# Antibody Fv designs against a molybdopterin synthase sulfur carrier subunit

Target, the molybdopterin synthase sulfur carrier subunit from Nitrososphaerota: MNQIKFFGNICNHNDKNNFSVDLANLSINQMLEILNTEYNVEQSILDKNNILIAINNVEISVLNNHDTIINSGDEISIISISHGG

Starting Fv, numbered sequentially along each chain: VH: QVQLQQSRAELARPGASVKMSCKASGYTFTDYIWQWVKQRPGQALEWIGYIDPSNGKAKNNQKFKDKATLTADKSSSTAYMQLSSLTSDDSAVYYCARTFYLALYWGQGTTLTVSS VL: DIVLTQSPAILSVTPGDSVSLSCRASQSVKFFLHWYQQRSHESPRLLITYASKQASGIPSRFSGNGSGTDFTLNINSVETEDFGMYFCQQSYRRQTTFGGGTKLEIK

The predicted pose of the binder on its target:
């Protein structure tokens, strides 16, 4: 299982900013598509220019960016980049 | 494994209608979309449609638009499918399934036999 | 209207053989492709979700790969309990479409 943590007023379809989902062996790109389609997180919110993504507190730019593969037990943080406010 | 309880086998005459049920237990009924699937003996699975109990909206495969009516009752956590104007082609096992990460988790099936 | 075509329709094998089952989509379903096993007189059982992700409790001899239009289910060293029907299912754009199935039978 993987833990998803949203920061900056991002929520899933049940208004939760912290939840579990099994993403093992999926890429960050695939995760973003699942969050949009399964969890109703708007595509605009998940745009690469609007968020930072970290796995176990390591930003994916240090890994393999959006092609980074998620492992079982990984904690994924998705942080909204503020647009002022 | 079977996590959904479907209604018992049905025997019907041509031209009749039947209503099948799929009862969910131990979880939030409205968090899932409930799908119905037909399988004739020795044949492939055919998607009939789904019901979203959170808003009561259904979507049917065009093939089943005039055949199947999908509803849900939140208070009993039960999805229903009514089949109308039965013919021998409607003799099949009917499965309900819930969506989990867009994959399906299946009930045990309800066998319908339409006998002339 | 996305059509899934499975091949072969029937695959006759001896226990211990390794096999590959094909599912081809008429248009891209990206990774939204799932595999099910159905033994005689049973409901379908989820094996693989999102093309390659093994479902919980499924033996490691089952694996999936592919993306877009071409997908494969692999069974390494078929066991006697593996005989039955195998279906692919797509969920792209919140539609549900099934393939015609592959029957895996003992030779």
């Amino acid at each position: 299982m993987n833990q998803i943590k949203f920061f900056g007023n991002i929520c899933n379809h049940n208004d939760k900013n912290n939840f579990s989902v099994d993403l093992a062996n999926l890429s960050i790109n695939q995760m973003l598509e699942i969050l949009n389609t399964e969890y109703n997180v708007e595509q605009s919110i998940l745009d690469k220019n609007n968020i930072l993504i970290a796995i176990n507190n390591v930003e994916i730019s240090v890994l393999n960016n959006h092609d980074t593969i998620i492992n079982s037990g990984d904690e994924i943080s998705i942080i909204s980049i503020s647009h002022g406010g | 494994q079977v996590q959904l309880q479907q209604s018992r086998a049905e025997l019907a005459r041509p031209g009749a209608s039947v209503k099948m049920s799929c009862k969910a237990s131990g979880y939030t009924f409205t968090d899932y979309i409930w799908q119905w699937v037909k399988q004739r003996p020795g044949q492939a699975l055919e998607w009939i449609g789904y019901i979203d109990p959170s808003n009561g909206k259904a979507k049917n495969n065009q093939k089943f638009k005039d055949k199947a009516t999908l509803t849900a009752d939140k208070s009993s956590s039960t999805a229903y499918m009514q089949l109308s104007s039965l013919t021998s082609d409607d003799s099949a096992v009917y499965y309900c399934a819930r969506t989990f990460y867009l994959a399906l988790y299946w009930g045990q099936g309800t066998t319908l036999t339409v006998s002339s | 209207d996305i059509v899934l075509t499975q091949s072969p329709a029937i695959l006759s094998v001896t226990p211990g053989d390794s096999v590959s089952l094909s599912c081809r989509a008429s248009q891209s379903v990206k990774f939204f492709l799932h595999w099910y096993q159905q033994r005689s007189h049973e409901s379908p059982r989820l094996l693989i979700t999102y093309a390659s992700k093994q479902a919980s409790g499924i033996p490691s001899r089952f694996s999936g790969n592919g993306s877009g239009t071409d997908f494969t289910l692999n069974i390494n060293s078929v066991e006697t309990e593996d005989f039955g029907m195998y279906f692919c299912q797509q969920s792209y754009r919140r539609q549900t479409t099934f393939g015609g199935g592959t029957k895996l039978e003992i030779k």

All structures and binding outcomes here were computed, not measured.

## Mutant 1

As a result of Y to D at heavy-chain position 101 and K to I at light-chain position 30, predicted affinity fell far below that of the starting design, the initial running best. Heavy-chain Y101, in CDR-H3, had rested against target V21, D22, E38 and Y39, with a backbone hydrogen bond to E38. Light-chain K30, in CDR-L1, had formed a salt bridge with target E33. The mutant could not be placed reliably. Adding an acid near acidic residues and removing a salt bridge were both plausible causes.

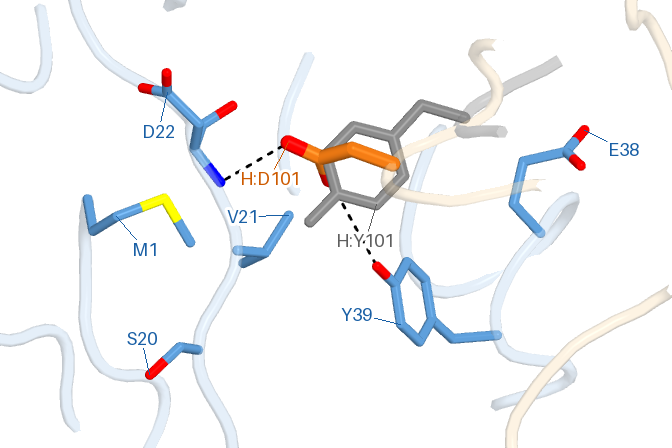
Heavy-chain Y to D at position 101 near target V21, D22, E38 and Y39, with the old side chain gray, the new one orange and target residues blue. Only one of the repeated predictions is pictured each time, with dashes for its possible hydrogen bonds; the text follows the consensus of the predictions, so the two can differ.

## Mutant 2

With Y to F at heavy-chain position 101 and Y to I at light-chain position 50, the modeled interface bound far worse than the running best. Light-chain Y50, in CDR-L2, had lain against target L26 and I34. Isoleucine kept hydrophobic character but lacked the ring's reach, and both edits removed a hydroxyl. No dependable pose emerged, and their effects could not be separated.

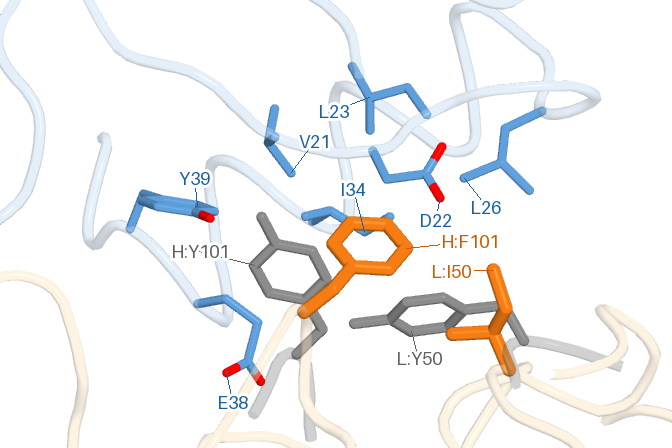
Heavy-chain Y to F at position 101 and light-chain Y to I at position 50, with target D22, L26, I34, E38 and Y39.

## Mutant 3

When K to H at light-chain position 30 and Y to F at light-chain position 50 were modeled, the complex was strongly destabilized, leaving its geometry uncertain. Histidine, shorter and mostly neutral, was probably a poor substitute in the salt bridge to target E33. Phenylalanine kept the ring that had met target L26 and I34 but lost the hydroxyl. Either edit could have been responsible.

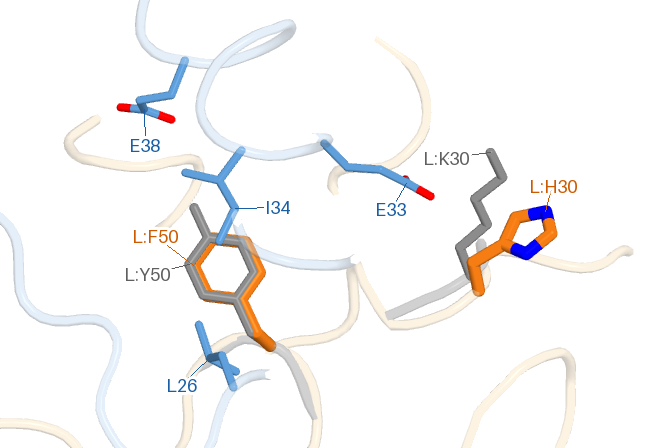
Light-chain K to H at position 30 and Y to F at position 50, laid onto the earlier pose beside target L26, E33, I34 and E38.

## Mutant 4

Y to K at light-chain position 92 appeared to boost predicted binding, and this mutant became the running best. The CDR-L3 tyrosine had made no consistent contact, and the lysine only grazed target T37. Larger changes occurred around target E38, which lost its packing and backbone hydrogen bond with heavy-chain L102 but gained contact with light-chain Y50 and a hydrogen bond from light-chain S91. Light-chain Y50 also left target L26. The benefit was probably indirect, perhaps helped by positive charge near an acidic surface.

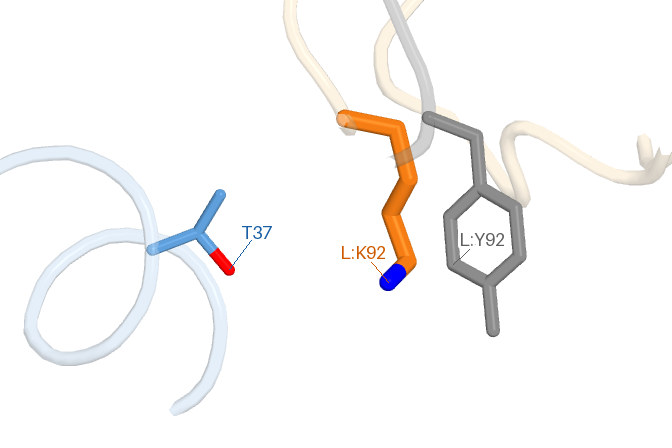
Light-chain Y to K at position 92, with target T37.

## Mutant 5

For S to D at light-chain position 91, the computed verdict was severely detrimental. The CDR-L3 serine had hydrogen-bonded to target E38, and without it no reliable pose was found. Aspartate replaced a donor with a negative charge, which likely repelled the glutamate.

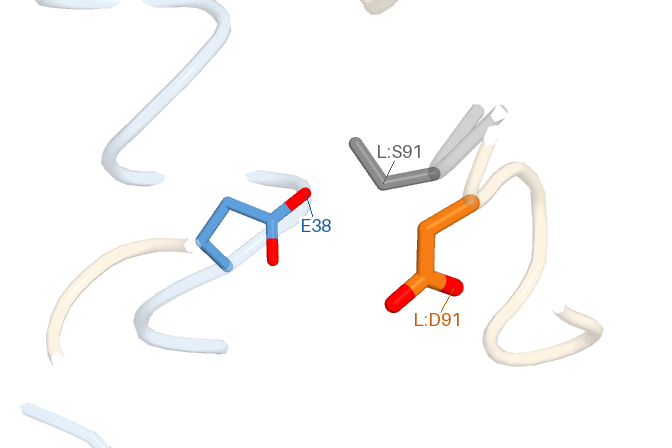
Light-chain S to D at position 91, with target E38.

## Mutant 6

As a result of I to S at heavy-chain position 33 and Y to F at light-chain position 50, predicted affinity dropped sharply and the pose became uncertain. Heavy-chain I33, in CDR-H1, had no regular target contact. Light-chain Y50 by now touched target I34 and E38 and hydrogen-bonded to E38. Losing that bond was the more direct explanation, although the serine could have disturbed its own loop.

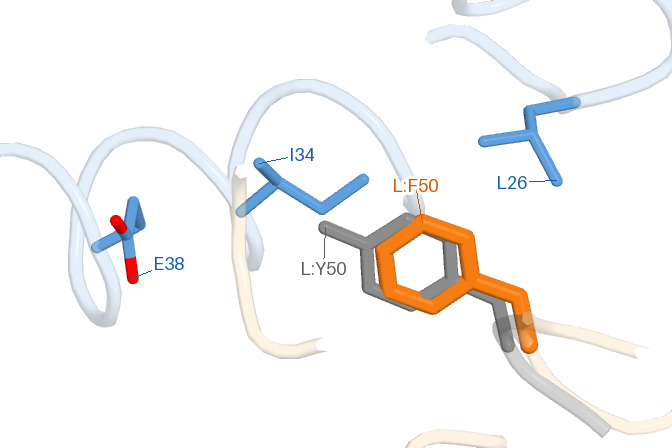
Light-chain Y to F at position 50, with target L26, I34 and E38.

## Mutant 7

With L to Y at heavy-chain position 102, the modeled interface bound about as well as before, and the running best stayed unchanged. This CDR-H3 position had lost its hold on target E38 in mutant 4. Neither leucine nor tyrosine engaged the target consistently, so the larger ring apparently had little to add.

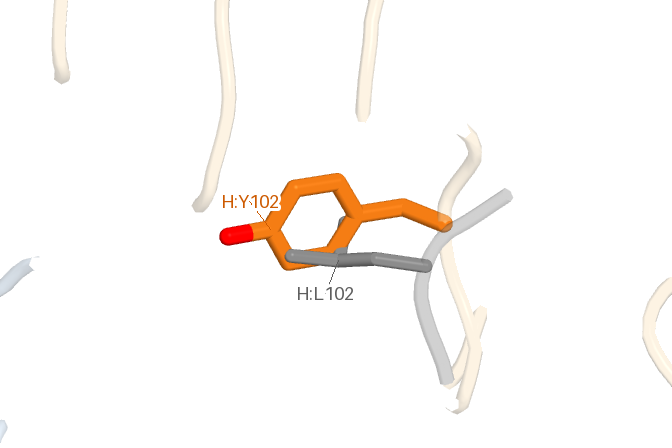
Heavy-chain L to Y at position 102, with no target residue close enough to be drawn.

## Mutant 8

When F to V at light-chain position 32 was modeled, the complex was greatly destabilized. The CDR-L1 phenylalanine had covered target E33, I34, T37 and E38 along a helix. The mutant had no trustworthy pose, suggesting that valine, though hydrophobic, was too small to span that surface.

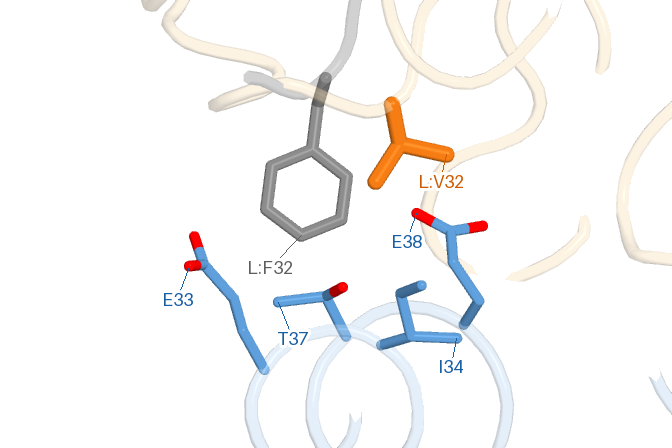
Light-chain F to V at position 32, with target E33, I34, T37 and E38.

## Mutant 9

R to S at light-chain position 94 appeared to compromise predicted binding badly, and no clear pose remained. This CDR-L3 arginine had hydrogen-bonded to the backbone of target T37 in the starting design and to target N40 in the running best. Serine probably could not reach either partner, and it also gave up a positive charge.

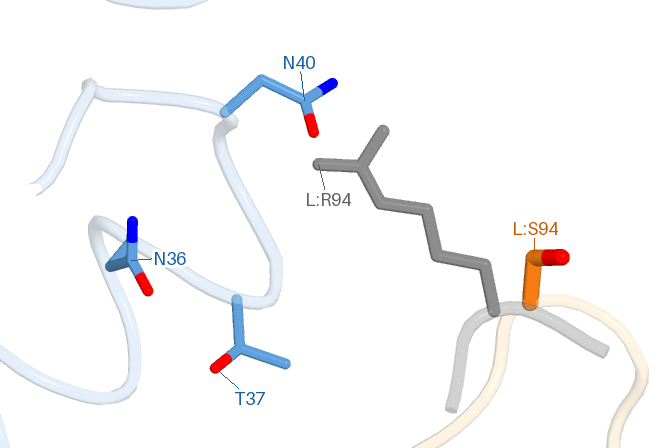
Light-chain R to S at position 94, with target N36, T37 and N40.

## Mutant 10

For Y to F at light-chain position 50 alone, the computed verdict was highly detrimental, with no well-defined complex. Phenylalanine could in principle still cover target I34, but could not hydrogen-bond to target E38. This pointed to the hydroxyl as important and was enough to account for mutant 6. It also fit mutants 2 and 3, although that bond had not been seen in their parent.

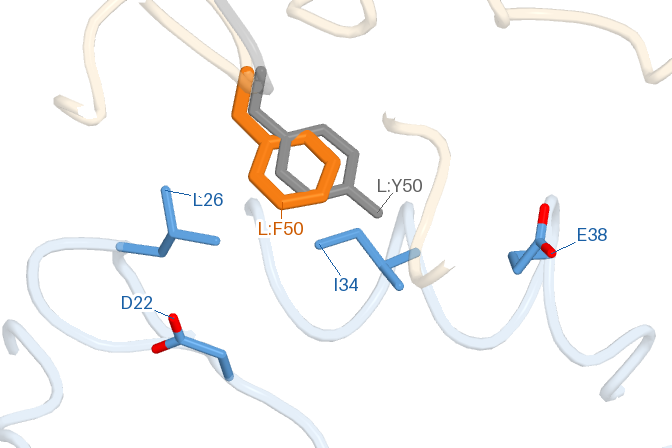
Light-chain Y to F at position 50, with target D22, L26, I34 and E38.

## Mutant 11

As a result of K to R at light-chain position 53 and S to D at light-chain position 91, predicted affinity fell steeply and the binder could not be positioned reliably. Light-chain K53, in CDR-L2, had touched target D22 and L26, forming a salt bridge with D22 and a hydrogen bond to the A24 backbone. Arginine preserved its charge. The aspartate had already been damaging alone, so this mutant said little about arginine.

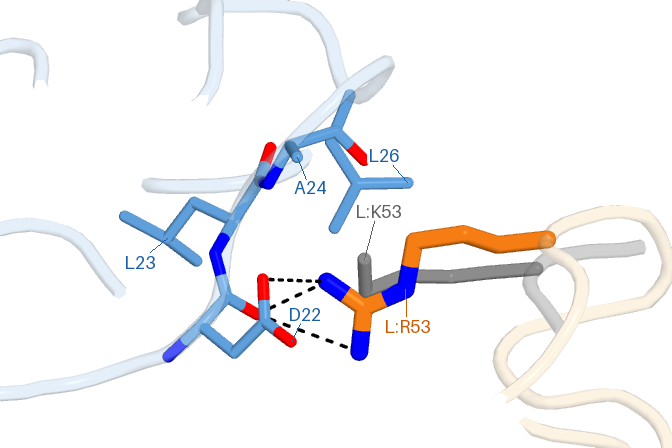
Light-chain K to R at position 53, with target D22, L23, A24 and L26.

## Mutant 12

With Y to P at heavy-chain position 101 and K to R at light-chain position 53, the modeled interface bound better, and both edits entered the running best. Proline kept the tyrosine's remaining contacts, with target E38 and Y39, so an aromatic ring was not required there. Arginine retained the lysine's contacts and added a hydrogen bond to the backbone of target D22. Its additional donors may have helped, as may a stiffer CDR-H3, but neither edit was tested alone.

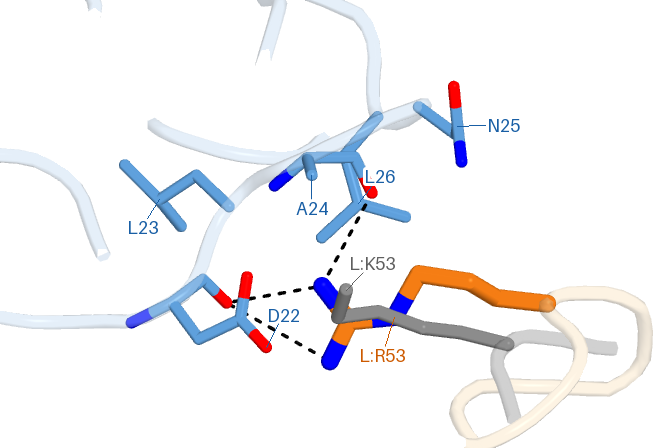
Light-chain K to R at position 53, with target D22, A24, N25 and L26.

## Mutant 13

When D to W at heavy-chain position 31 and F to L at light-chain position 31 were modeled, the complex was heavily destabilized and its arrangement unresolved. Heavy-chain D31, in CDR-H1, had only brushed target H13 and N14, while light-chain F31, in CDR-L1, had lain across target Q30, E33 and I34. Tryptophan might have crowded the loop, or leucine might have covered too little of the helix.

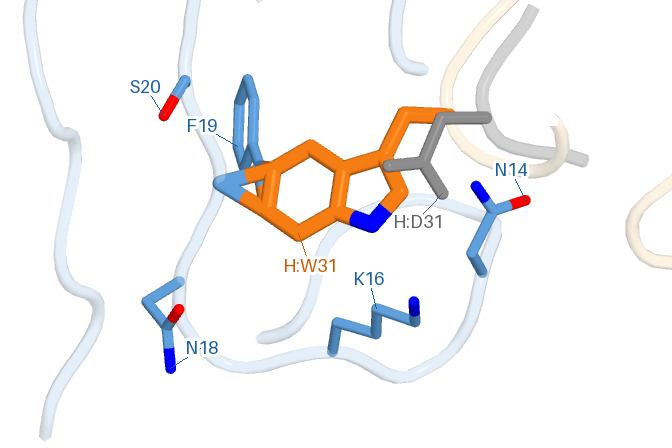
Heavy-chain D to W at position 31, with target N14, K16, N18, F19 and S20.

## Mutant 14

F to L at light-chain position 31 alone appeared to compromise predicted binding severely, again without a credible pose. A flat ring probably fit over target Q30, E33 and I34 better than a branched side chain. This edit was sufficient to explain mutant 13, leaving the tryptophan's effect unknown.

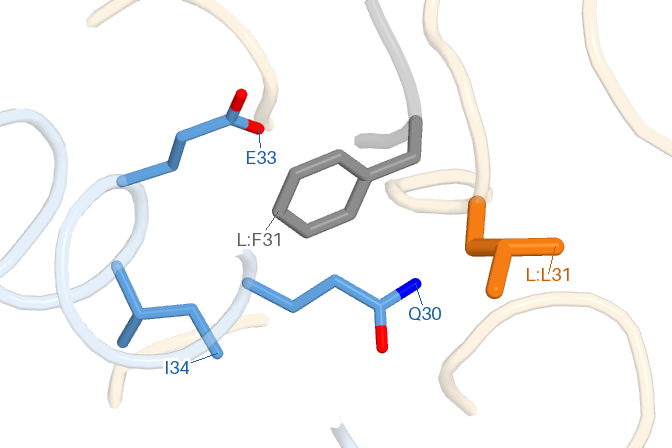
Light-chain F to L at position 31, with target Q30, E33 and I34.

## Mutant 15

For W to M at heavy-chain position 34 and L to D at heavy-chain position 104, the computed verdict was beneficial, and both edits joined the running best. Neither original residue had contacted the target consistently. Nor did the CDR-H1 methionine, and the CDR-H3 aspartate only skimmed target M1. The pose shifted, however. Heavy-chain Y32 met target S20, while heavy-chain D52 gained a salt bridge and S54 a hydrogen bond, both to target K16. Heavy-chain P101 lost target Y39. The gain probably came from this repositioning, which could not be assigned to either edit.

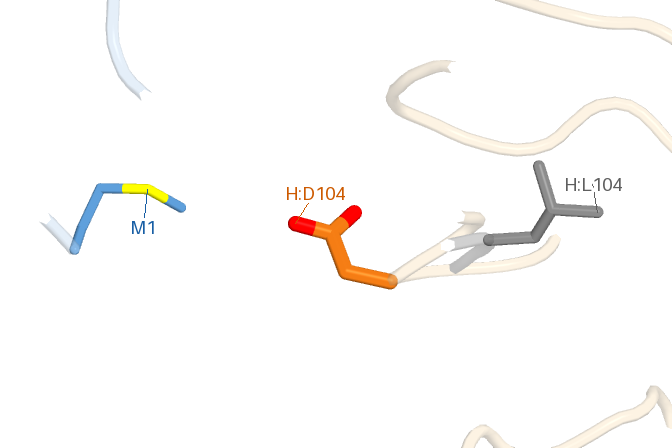
Heavy-chain L to D at position 104 near target M1, with the old binder laid onto the new pose.

## Mutant 16

As a result of F to R at heavy-chain position 100 and S to D at light-chain position 91, predicted affinity decreased greatly. The CDR-H3 phenylalanine had made marginal contact with target Y39, whereas arginine hydrogen-bonded to target S20 and its backbone. Light-chain D91 put a like charge beside target E38, where serine had hydrogen-bonded. The pose moved, and heavy-chain Y32, D52 and S54 lost their newly gained contacts. Repulsion fit the earlier results at light-chain position 91, but the arginine's contribution remained unknown.

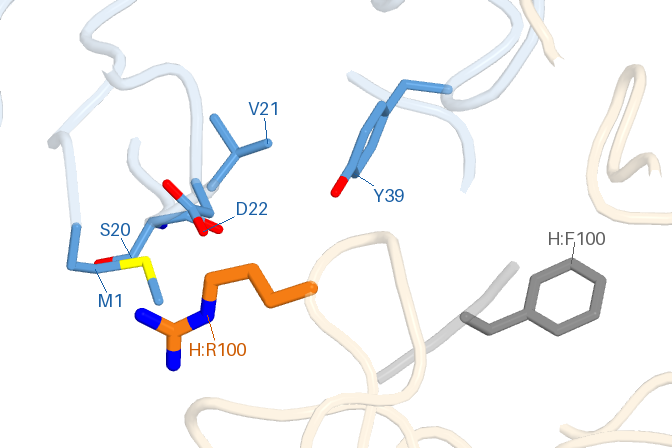
Heavy-chain F to R at position 100 near target S20, V21 and Y39, with the old binder laid onto the new pose.

## The best design and what the target favored

Mutant 15 was the overall best, with a confidently modeled interface and far better predicted binding than the start. It carried heavy-chain W to M at position 34, Y to P at 101 and L to D at 104, plus light-chain K to R at 53 and Y to K at 92.

Final sequence: VH: QVQLQQSRAELARPGASVKMSCKASGYTFTDYIMQWVKQRPGQALEWIGYIDPSNGKAKNNQKFKDKATLTADKSSSTAYMQLSSLTSDDSAVYYCARTFPLADYWGQGTTLTVSS VL: DIVLTQSPAILSVTPGDSVSLSCRASQSVKFFLHWYQQRSHESPRLLITYASRQASGIPSRFSGNGSGTDFTLNINSVETEDFGMYFCQQSKRRQTTFGGGTKLEIK

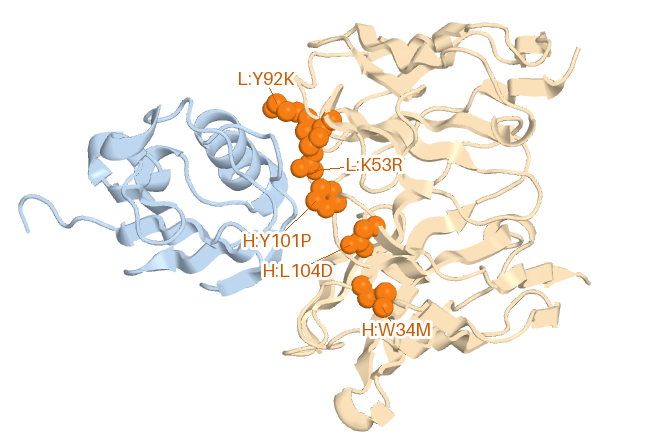
The final complex, with the target pale blue, the binder pale orange and side chains that differ from the start as orange spheres.

The predictions favored aromatic rings and hydrogen-bond donors against the target helix from Q30 to E38. The clearest evidence was for phenylalanine at light-chain 31 and 32, and for the hydroxyls of light-chain Y50 and S91 at target E38. They also favored arginine at light-chain 94, although it was not among the final contacts.

Basic residues suited the surrounding acids, with light-chain R53 at target D22 and light-chain K30 at target E33, though neither was tested alone. Heavy-chain P101 sat against target E38. The heavy chain also held the target loop from H13 to K16, with D52 and S54 at K16, K57 at D15 and K59 at the H13 backbone. Those CDR-H2 positions were never varied.

The predictions argued against placing an acid beside target E38, shrinking the light-chain CDR-L1 rings, shortening light-chain R94 or removing the hydroxyl of light-chain Y50. They favored preserving those residues while exploring nearby positions with little direct contact, where two of the three improvements arose.